Mutations in a nanobody directed at a nucleotidyltransferase

The target was a nucleotidyltransferase, with the sequence: MIIQTLKDIATRLKRGGIPCMVIGGQAVAVYGRPRFTEDIDITIALTPDEAEKILRAVDESFTILPEDAQRFVRETWVLPLEHRETKVRVDIIFSITPFEREAIEKAREIEIDDVSVPYALPEYLVVQKIMTGRVKDLEDVAGIMEVQGETIDIGEIERLIKTFGAGEEGKAWRNRWKKLKKELKR

The starting nanobody, numbered sequentially like the target, was: QVQLVESGGGLVQAGGSLRLSCAASGFTSSRIFMWWYRQAPGKEREWVAAIFIRLGLTWYADSVKGRFTISRDNAKNTVYLQMNSLKPEDTAVYYCNVWAVDSGGDTDRYWGQGTQVTVSA

Modelled complex:
Amino acid sequence: MIIQTLKDIATRLKRGGIPCMVIGGQAVAVYGRPRFTEDIDITIALTPDEAEKILRAVDESFTILPEDAQRFVRETWVLPLEHRETKVRVDIIFSITPFEREAIEKAREIEIDDVSVPYALPEYLVVQKIMTGRVKDLEDVAGIMEVQGETIDIGEIERLIKTFGAGEEGKAWRNRWKKLKKELKR
Amino acid sequence: QVQLVESGGGLVQAGGSLRLSCAASGFTSSRIFMWWYRQAPGKEREWVAAIFIRLGLTWYADSVKGRFTISRDNAKNTVYLQMNSLKPEDTAVYYCNVWAVDSGGDTDRYWGQGTQVTVSA
């Protein structure tokens, strides 16, 4: 049911010309230690004023949960969907920041049967979770670092933190990363 | 941790009113949405009302628009569903739901245990 829904949303976003990437628990399942997750989280490269594009792309297969969806998107920058057949929740996040736009541009295509699905790169997923810093997020980072081993690019992670975390808010990110590196002996 | 506690369900005659409450705690996300869903016997669960907590913005399903009002008391971390002009077809278990979207775009959903609303003719 998750895989069917993931293939359907990826196909529809690609057909609609909407650049995107899978994030959250589904991306963690590919790169790190899997944990239970019911939902599919996807960041898209649209602004809220472009919402009609995604609404048209998904309408056939997905229930759009809010009935005033354009207002919902305009005010919140998110759009909750539910697959009509599988009932799997798909949460669409409109990209706000240069970090998110770069991540989408560099997303990795992963083949799932006959469908190519874009995923956030593991370095971007790590930085995203460092930015949020919840215990669950830092546990996900530890799992990704462990499973990826030497294939993860620590230099790229540090470049991203430096580039996008230069100000006051970035101080917390740098401190979290430093602590995590020490705990993981990396 | 995240906790949701619903109350206010019961038996009421058609045309009457009930107010449901959902007390929510343990959230640190930047975007928190609280929803009321309902599920009648043999039917799929459906949303009826939603509120974006920080800004107090609300959305309603067409079937309840004008009759139901969702509101918040941020000091008590509580959301209410005022249900007026109740009809037998409003009979269902009503669920409080929290949808938390953090700044990184990760999302989580949490459900309450549900409270029964029964509307008699």

All structures and effects described here were computed, not determined by experiment.

The first mutant, S29->R/G105->R/R109->L, altered two binder residues that grazed the target, along with R109, which formed salt bridges to target E38 and D39. The predictions suggested that it may well bind far less avidly than the starting design, the initial incumbent. No reliable pose emerged, though losing a positive charge beside those acids plausibly contributed.

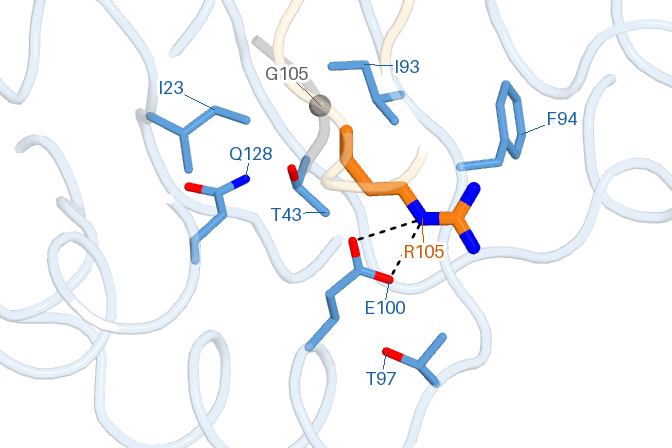
G105->R near target I23, I93 and Q128, with the old side chain gray, the new one orange and target residues blue. Dashes in these pictures mark polar contacts in a single prediction; the discussion ignores those that don't recur across predictions.

In R31->K/W99->N/D102->M, binder R31 had hydrogen-bonded to the backbone of target T76, W99 had lain against F72, V78, P80 and D91, and D102 had paired with R134. The combination was predicted to impair binding severely. The complex could not be modelled with confidence, leaving the three losses inseparable.

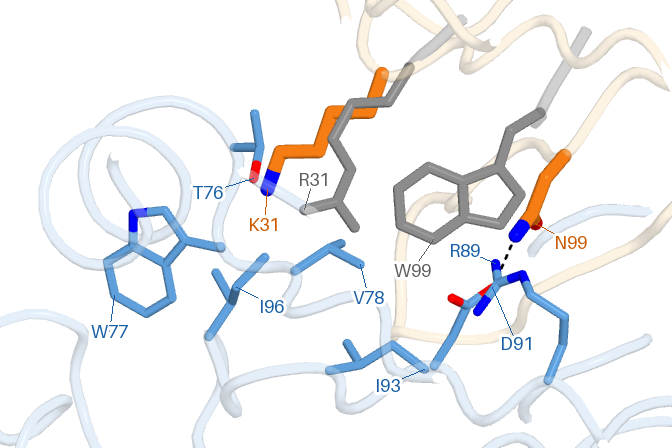
W99->N and R31->K near target T76, V78 and D91.

L57->N/W99->L/S103->L/R109->K again replaced W99 and R109, together with L57, which rested on target E75, and S103, which skimmed T132. When it came to this mutant, predicted binding got worse. Binder N57 hydrogen-bonded to E75, and K109 bridged target D39, D41 and D91. L99 kept only its packing on D91, so lost hydrophobic contact may have outweighed the polar gains.

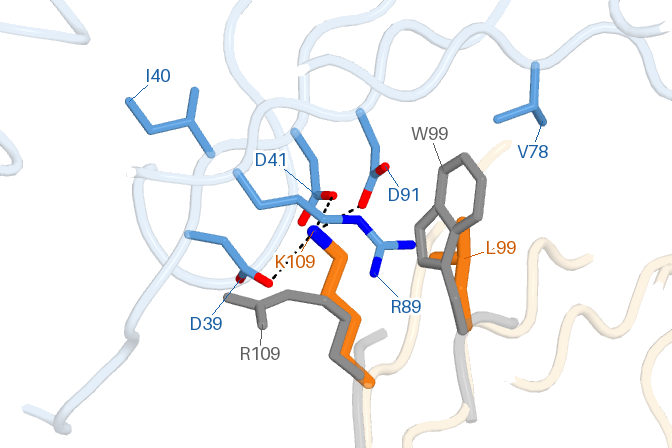
R109->K and W99->L near target D39, D41 and D91, with the old binder superposed on the new pose.

W59->Y/G104->D/G105->P changed a tryptophan lying on target R71 and F72 and two CDR3 glycines, of which G104 bonded through its backbone to target Q128. As far as modelled binding went, this was highly detrimental. No dependable pose was found; replacing both glycines this way may have distorted the loop.

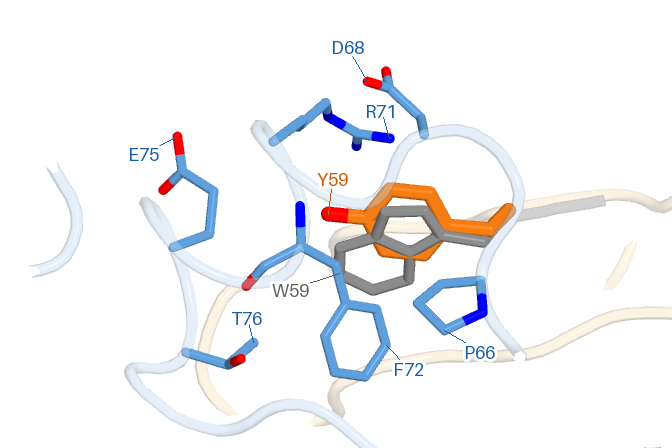
W59->Y near target R71 and F72, overlaid on the incumbent's pose.

I32->P/A100->G/D106->S affected two residues without lasting target contacts, plus D106, which paired with target K129 and R134. This binder was predicted to grip much worse, and its placement was uncertain. Lost salt bridges or altered loop flexibility could have been responsible.

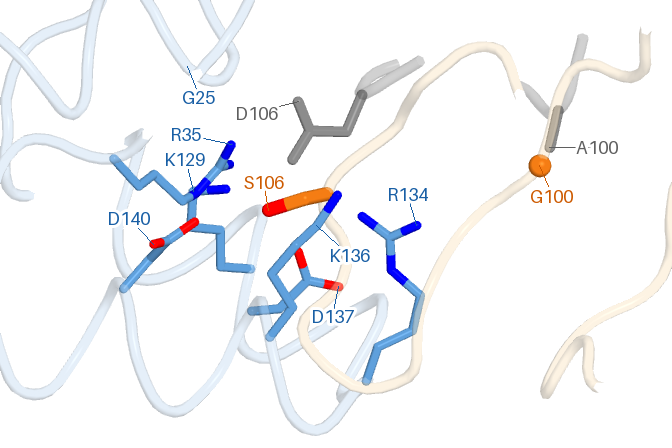
D106->S and A100->G near target K129 and R134, overlaid on the incumbent's pose.

W59->D/G104->K/R109->L revisited the binder's contacts with target F72, Q128 and the E38–D39 pair. The model indicated that it may well bind far less avidly, and offered no credible pose. Aspartate would be a poor substitute for tryptophan against an aromatic ring, although that mutation was not isolated.

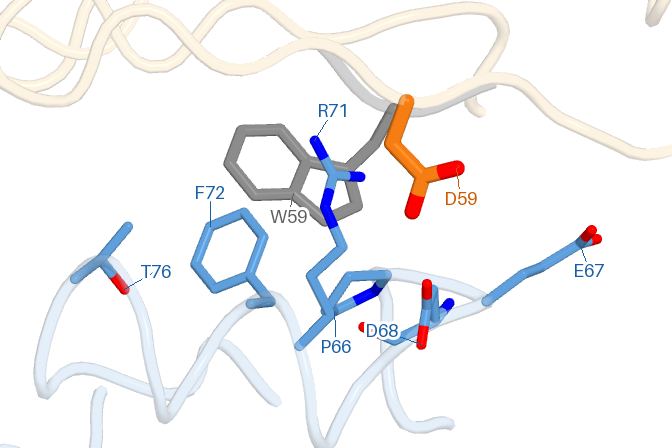
W59->D near target R71 and F72, overlaid on the incumbent's pose.

D102->R/S103->Q/D106->I/R109->W replaced the lightly engaged S103 and three charged residues that paired with target R134, K129, E38 and D39. By prediction, it greatly impaired binding. No arrangement was convincing, perhaps because CDR3 no longer complemented the target's charges.

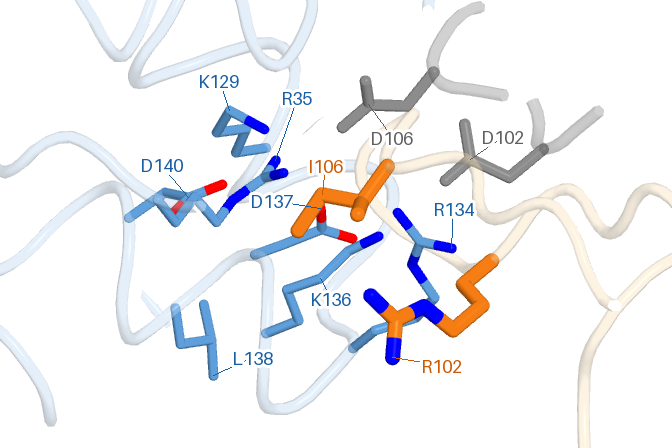
D106->I and D102->R near target K129, R134 and D137, overlaid on the incumbent's pose.

In F52->L/T58->P/D102->N/D106->E, F52 had rested on target T76, the T58 backbone had bonded to R71, and both aspartates had paired with R134. Here computed binding got much worse. Without a trustworthy pose, no single cause could be identified.

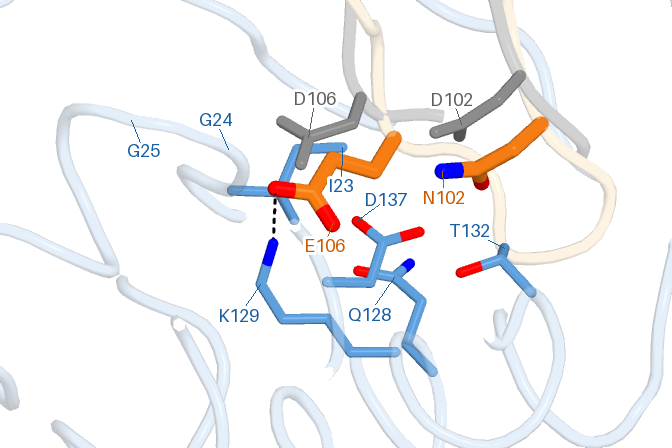
D106->E and D102->N near target K129, T132 and D137.

L55->S/T58->P/W99->K/D108->E changed the unengaged L55, T58 with its bond to target R71, W99 with its packing around V78 and D91, and D108, which paired with R134 and K136. For predicted binding this was highly beneficial, and the mutant became the incumbent, carrying all four mutations forward. Binder K99 formed salt bridges with target D39, D41 and D91, and S55 hydrogen-bonded to E75. E108 retained the pairing with K136, P58 made no steady contact, and framework R45 and W111 engaged target E38. Lysine probably suited the acidic cluster in a way that tryptophan, asparagine and leucine could not, though its share of the gain was not isolated.

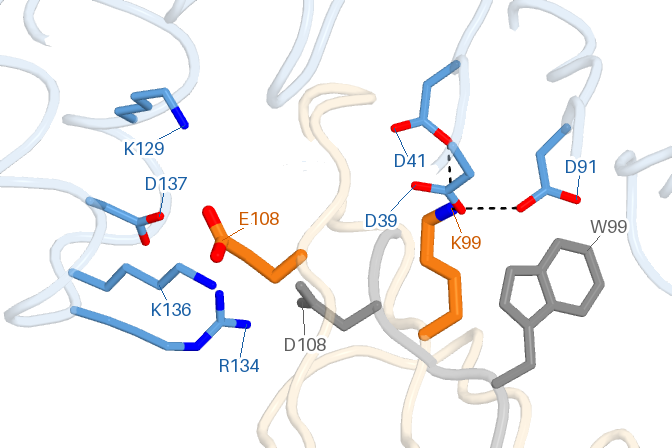
W99->K and D108->E near target D39, D41, D91 and K136.

In L57->R/G105->A/D106->Y/Y110->F, L57 had rested on target F72 and D106 had paired with K129, while G105 and Y110 made only glancing contacts. This binder was expected to grip worse than the incumbent. Its R57 paired with target E75 but approached the like-charged R71, A105 met Q128, and Y106 lay against D41, D91 and I93. The loss of salt bridges from binder positions 106 and 108 may explain the decline.

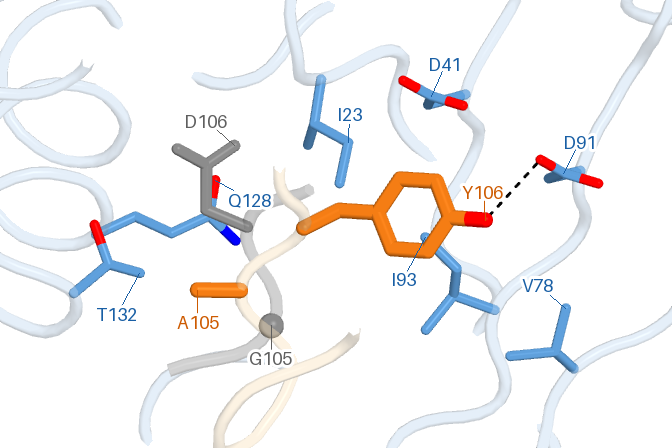
D106->Y and G105->A near target D41, D91 and Q128.

V101->L/G105->V/T107->I enlarged V101 and G105, both marginal contacts near target I93, and replaced T107, which hydrogen-bonded to target D41. The mutant may well bind far less avidly, according to the model. Binder L101 packed against target V78 and I93, and V105 against F99, E100 and Q128. I107, however, put a nonpolar group against the D41 carboxylate with no hydrogen bond, a likely penalty.

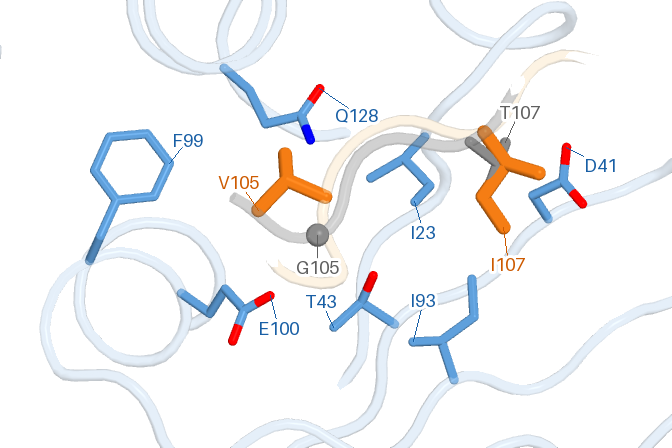
G105->V and T107->I near target D41, F99 and E100.

S29->A/R31->Y/R109->Y altered the unengaged S29 and two arginines, R31 bonded to the target's T76 backbone and R109 paired with D39. It probably impaired binding greatly, by computation, and yielded no secure pose. Tyrosine could not have supplied the charge that complemented D39.

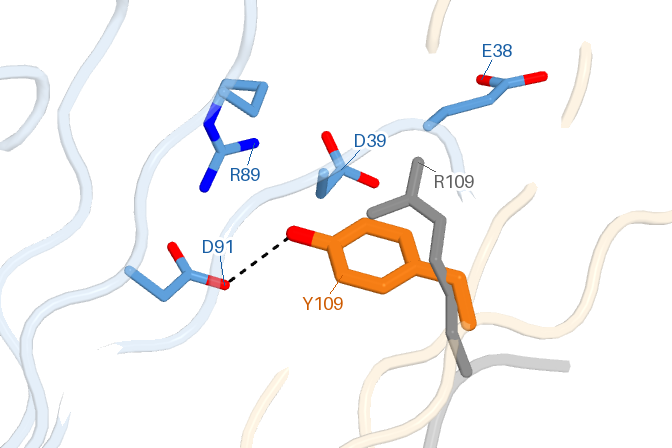
R109->Y near target E38 and D39.

F52->G/D102->E/G105->Y/T107->V changed residues that touched target T76, paired with R134, skirted Q128 and bonded to D41, respectively. Predicted binding got much worse. Binder Y105 reached target F99, E100 and Q128, but G52 and E102 lost steady contact and V107 could not hydrogen-bond. Bonds to target E75, Q128 and K129 also disappeared, so the added packing apparently came at too high a price.

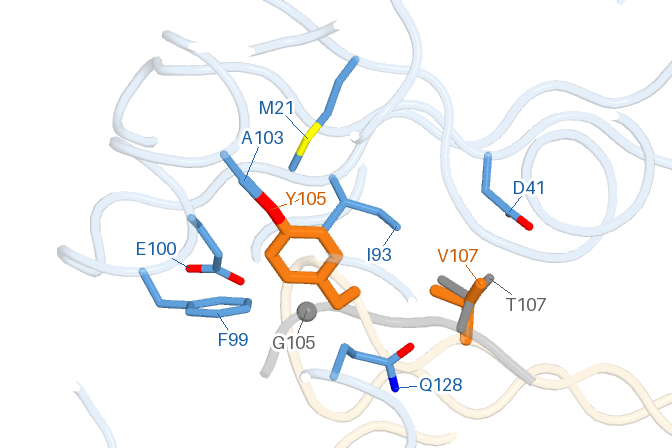
G105->Y and T107->V near target D41, F99 and Q128.

In S55->T/L57->G/R109->K/Y110->F, S55 had bonded to target E75, L57 had covered F72, R109 had paired with D39, and Y110 had brushed R134 and K136. As far as computed binding went, this was strongly detrimental. Binder K109 bridged both E38 and D39, but T55 scarcely reached E75 and G57 made no lasting contact, pointing to weakened CDR2 contacts as a possible cause.

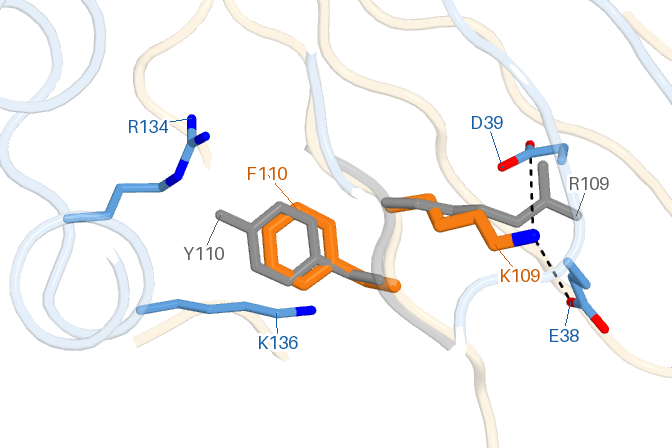
R109->K and Y110->F near target E38, D39 and R134.

V101->I/G104->P/G105->L replaced V101, which grazed target V78 and I93, G104, whose backbone bonded to Q128, and the loosely engaged G105. This binder was predicted to grip better and became the incumbent, with all three mutations retained. Its I101 packed against target V78 and I93. P104 bonded through its backbone to T43 and lay against I93, S95 and E100, while L105 nestled among M21, F99, E100, Y124 and Q128. Binder S103 and D106 gained hydrogen bonds to target Q128 and T132. Since added bulk at 101 and 105 had also appeared in poorer mutants, the gain probably reflected filling this surface while preserving the polar contacts of D106 and T107, perhaps helped by proline's rigidity.

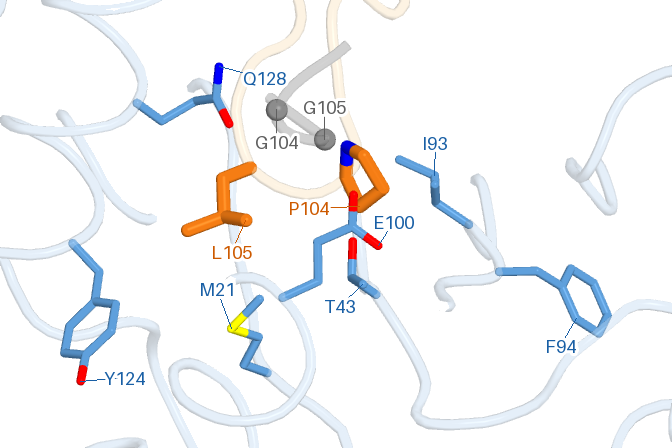
G105->L and G104->P near target M21, T43, I93 and Y124.

S55->D/S103->A/P104->I/D106->F replaced residues bonded to target E75, Q128, T43 and K129, respectively. The predictions implied that it may well bind far less avidly, with no well-defined pose. Aspartate could have repelled E75, and the CDR3 mutations removed polar side chains and the proline's constraint.

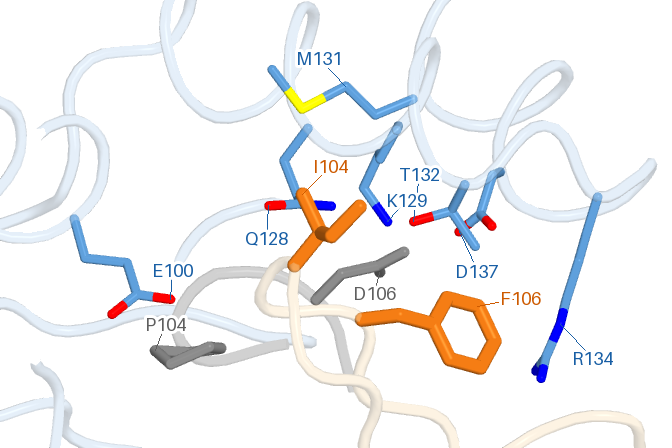
P104->I and D106->F near target E100, Q128 and K129, overlaid on the incumbent's pose.

S55->H/D102->L/T107->I/R109->P changed the binder's polar partners for target E75, R134, D41 and D39. It was computed to impair binding severely. Binder H55 and I107 packed without hydrogen-bonding, while L102 and P109 hardly met the target and formed no salt bridges. Packing apparently could not replace these polar interactions.

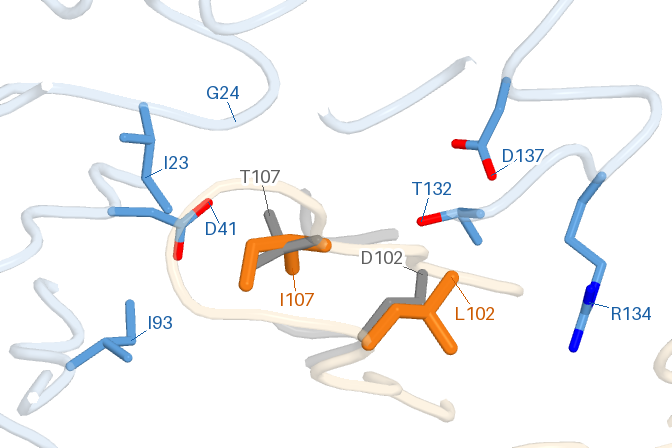
T107->I and D102->L near target D41, T132 and R134.

The best design overall combined L55->S/T58->P/W99->K/D108->E with V101->I/G104->P/G105->L. It had a confidently modelled interface and was predicted to bind far better than the starting nanobody.

Its sequence was: QVQLVESGGGLVQAGGSLRLSCAASGFTSSRIFMWWYRQAPGKEREWVAAIFIRSGLPWYADSVKGRFTISRDNAKNTVYLQMNSLKPEDTAVYYCNVKAIDSPLDTERYWGQGTQVTVSA

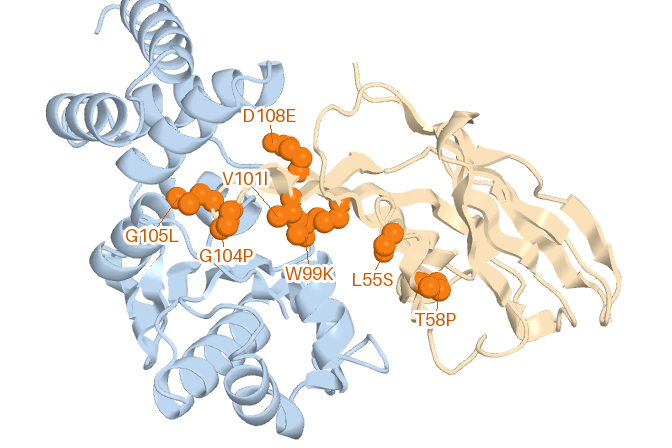
The final complex, with the target pale blue, the binder pale orange and side chains that differ from the start as orange spheres.

The predictions favored a binder that matched the target's charges while covering its nonpolar surfaces, although every mutation was tested in combination. On the binder, this meant lysine at 99 for target D39, D41 and D91, a positive charge at 109 for D39, and a hydroxyl at 107 for D41. Acidic side chains at binder 102, 106 and 108 complemented target R134, K129 and K136, and serine at 55 suited E75. Binder F33, W35, F52, L57 and W59 covered the surface around target L65, F72, T76 and P80, with R31 bonded to the T76 backbone. Isoleucine at 101, proline at 104 and leucine at 105 fitted the region from target V78 and I93 to M21 and Y124. The predictions disfavored trading the binder's salt bridges or T107 hydroxyl for hydrophobic bulk, shrinking its CDR2 packing residues, and enlarging CDR3 side chains at the expense of neighboring polar contacts.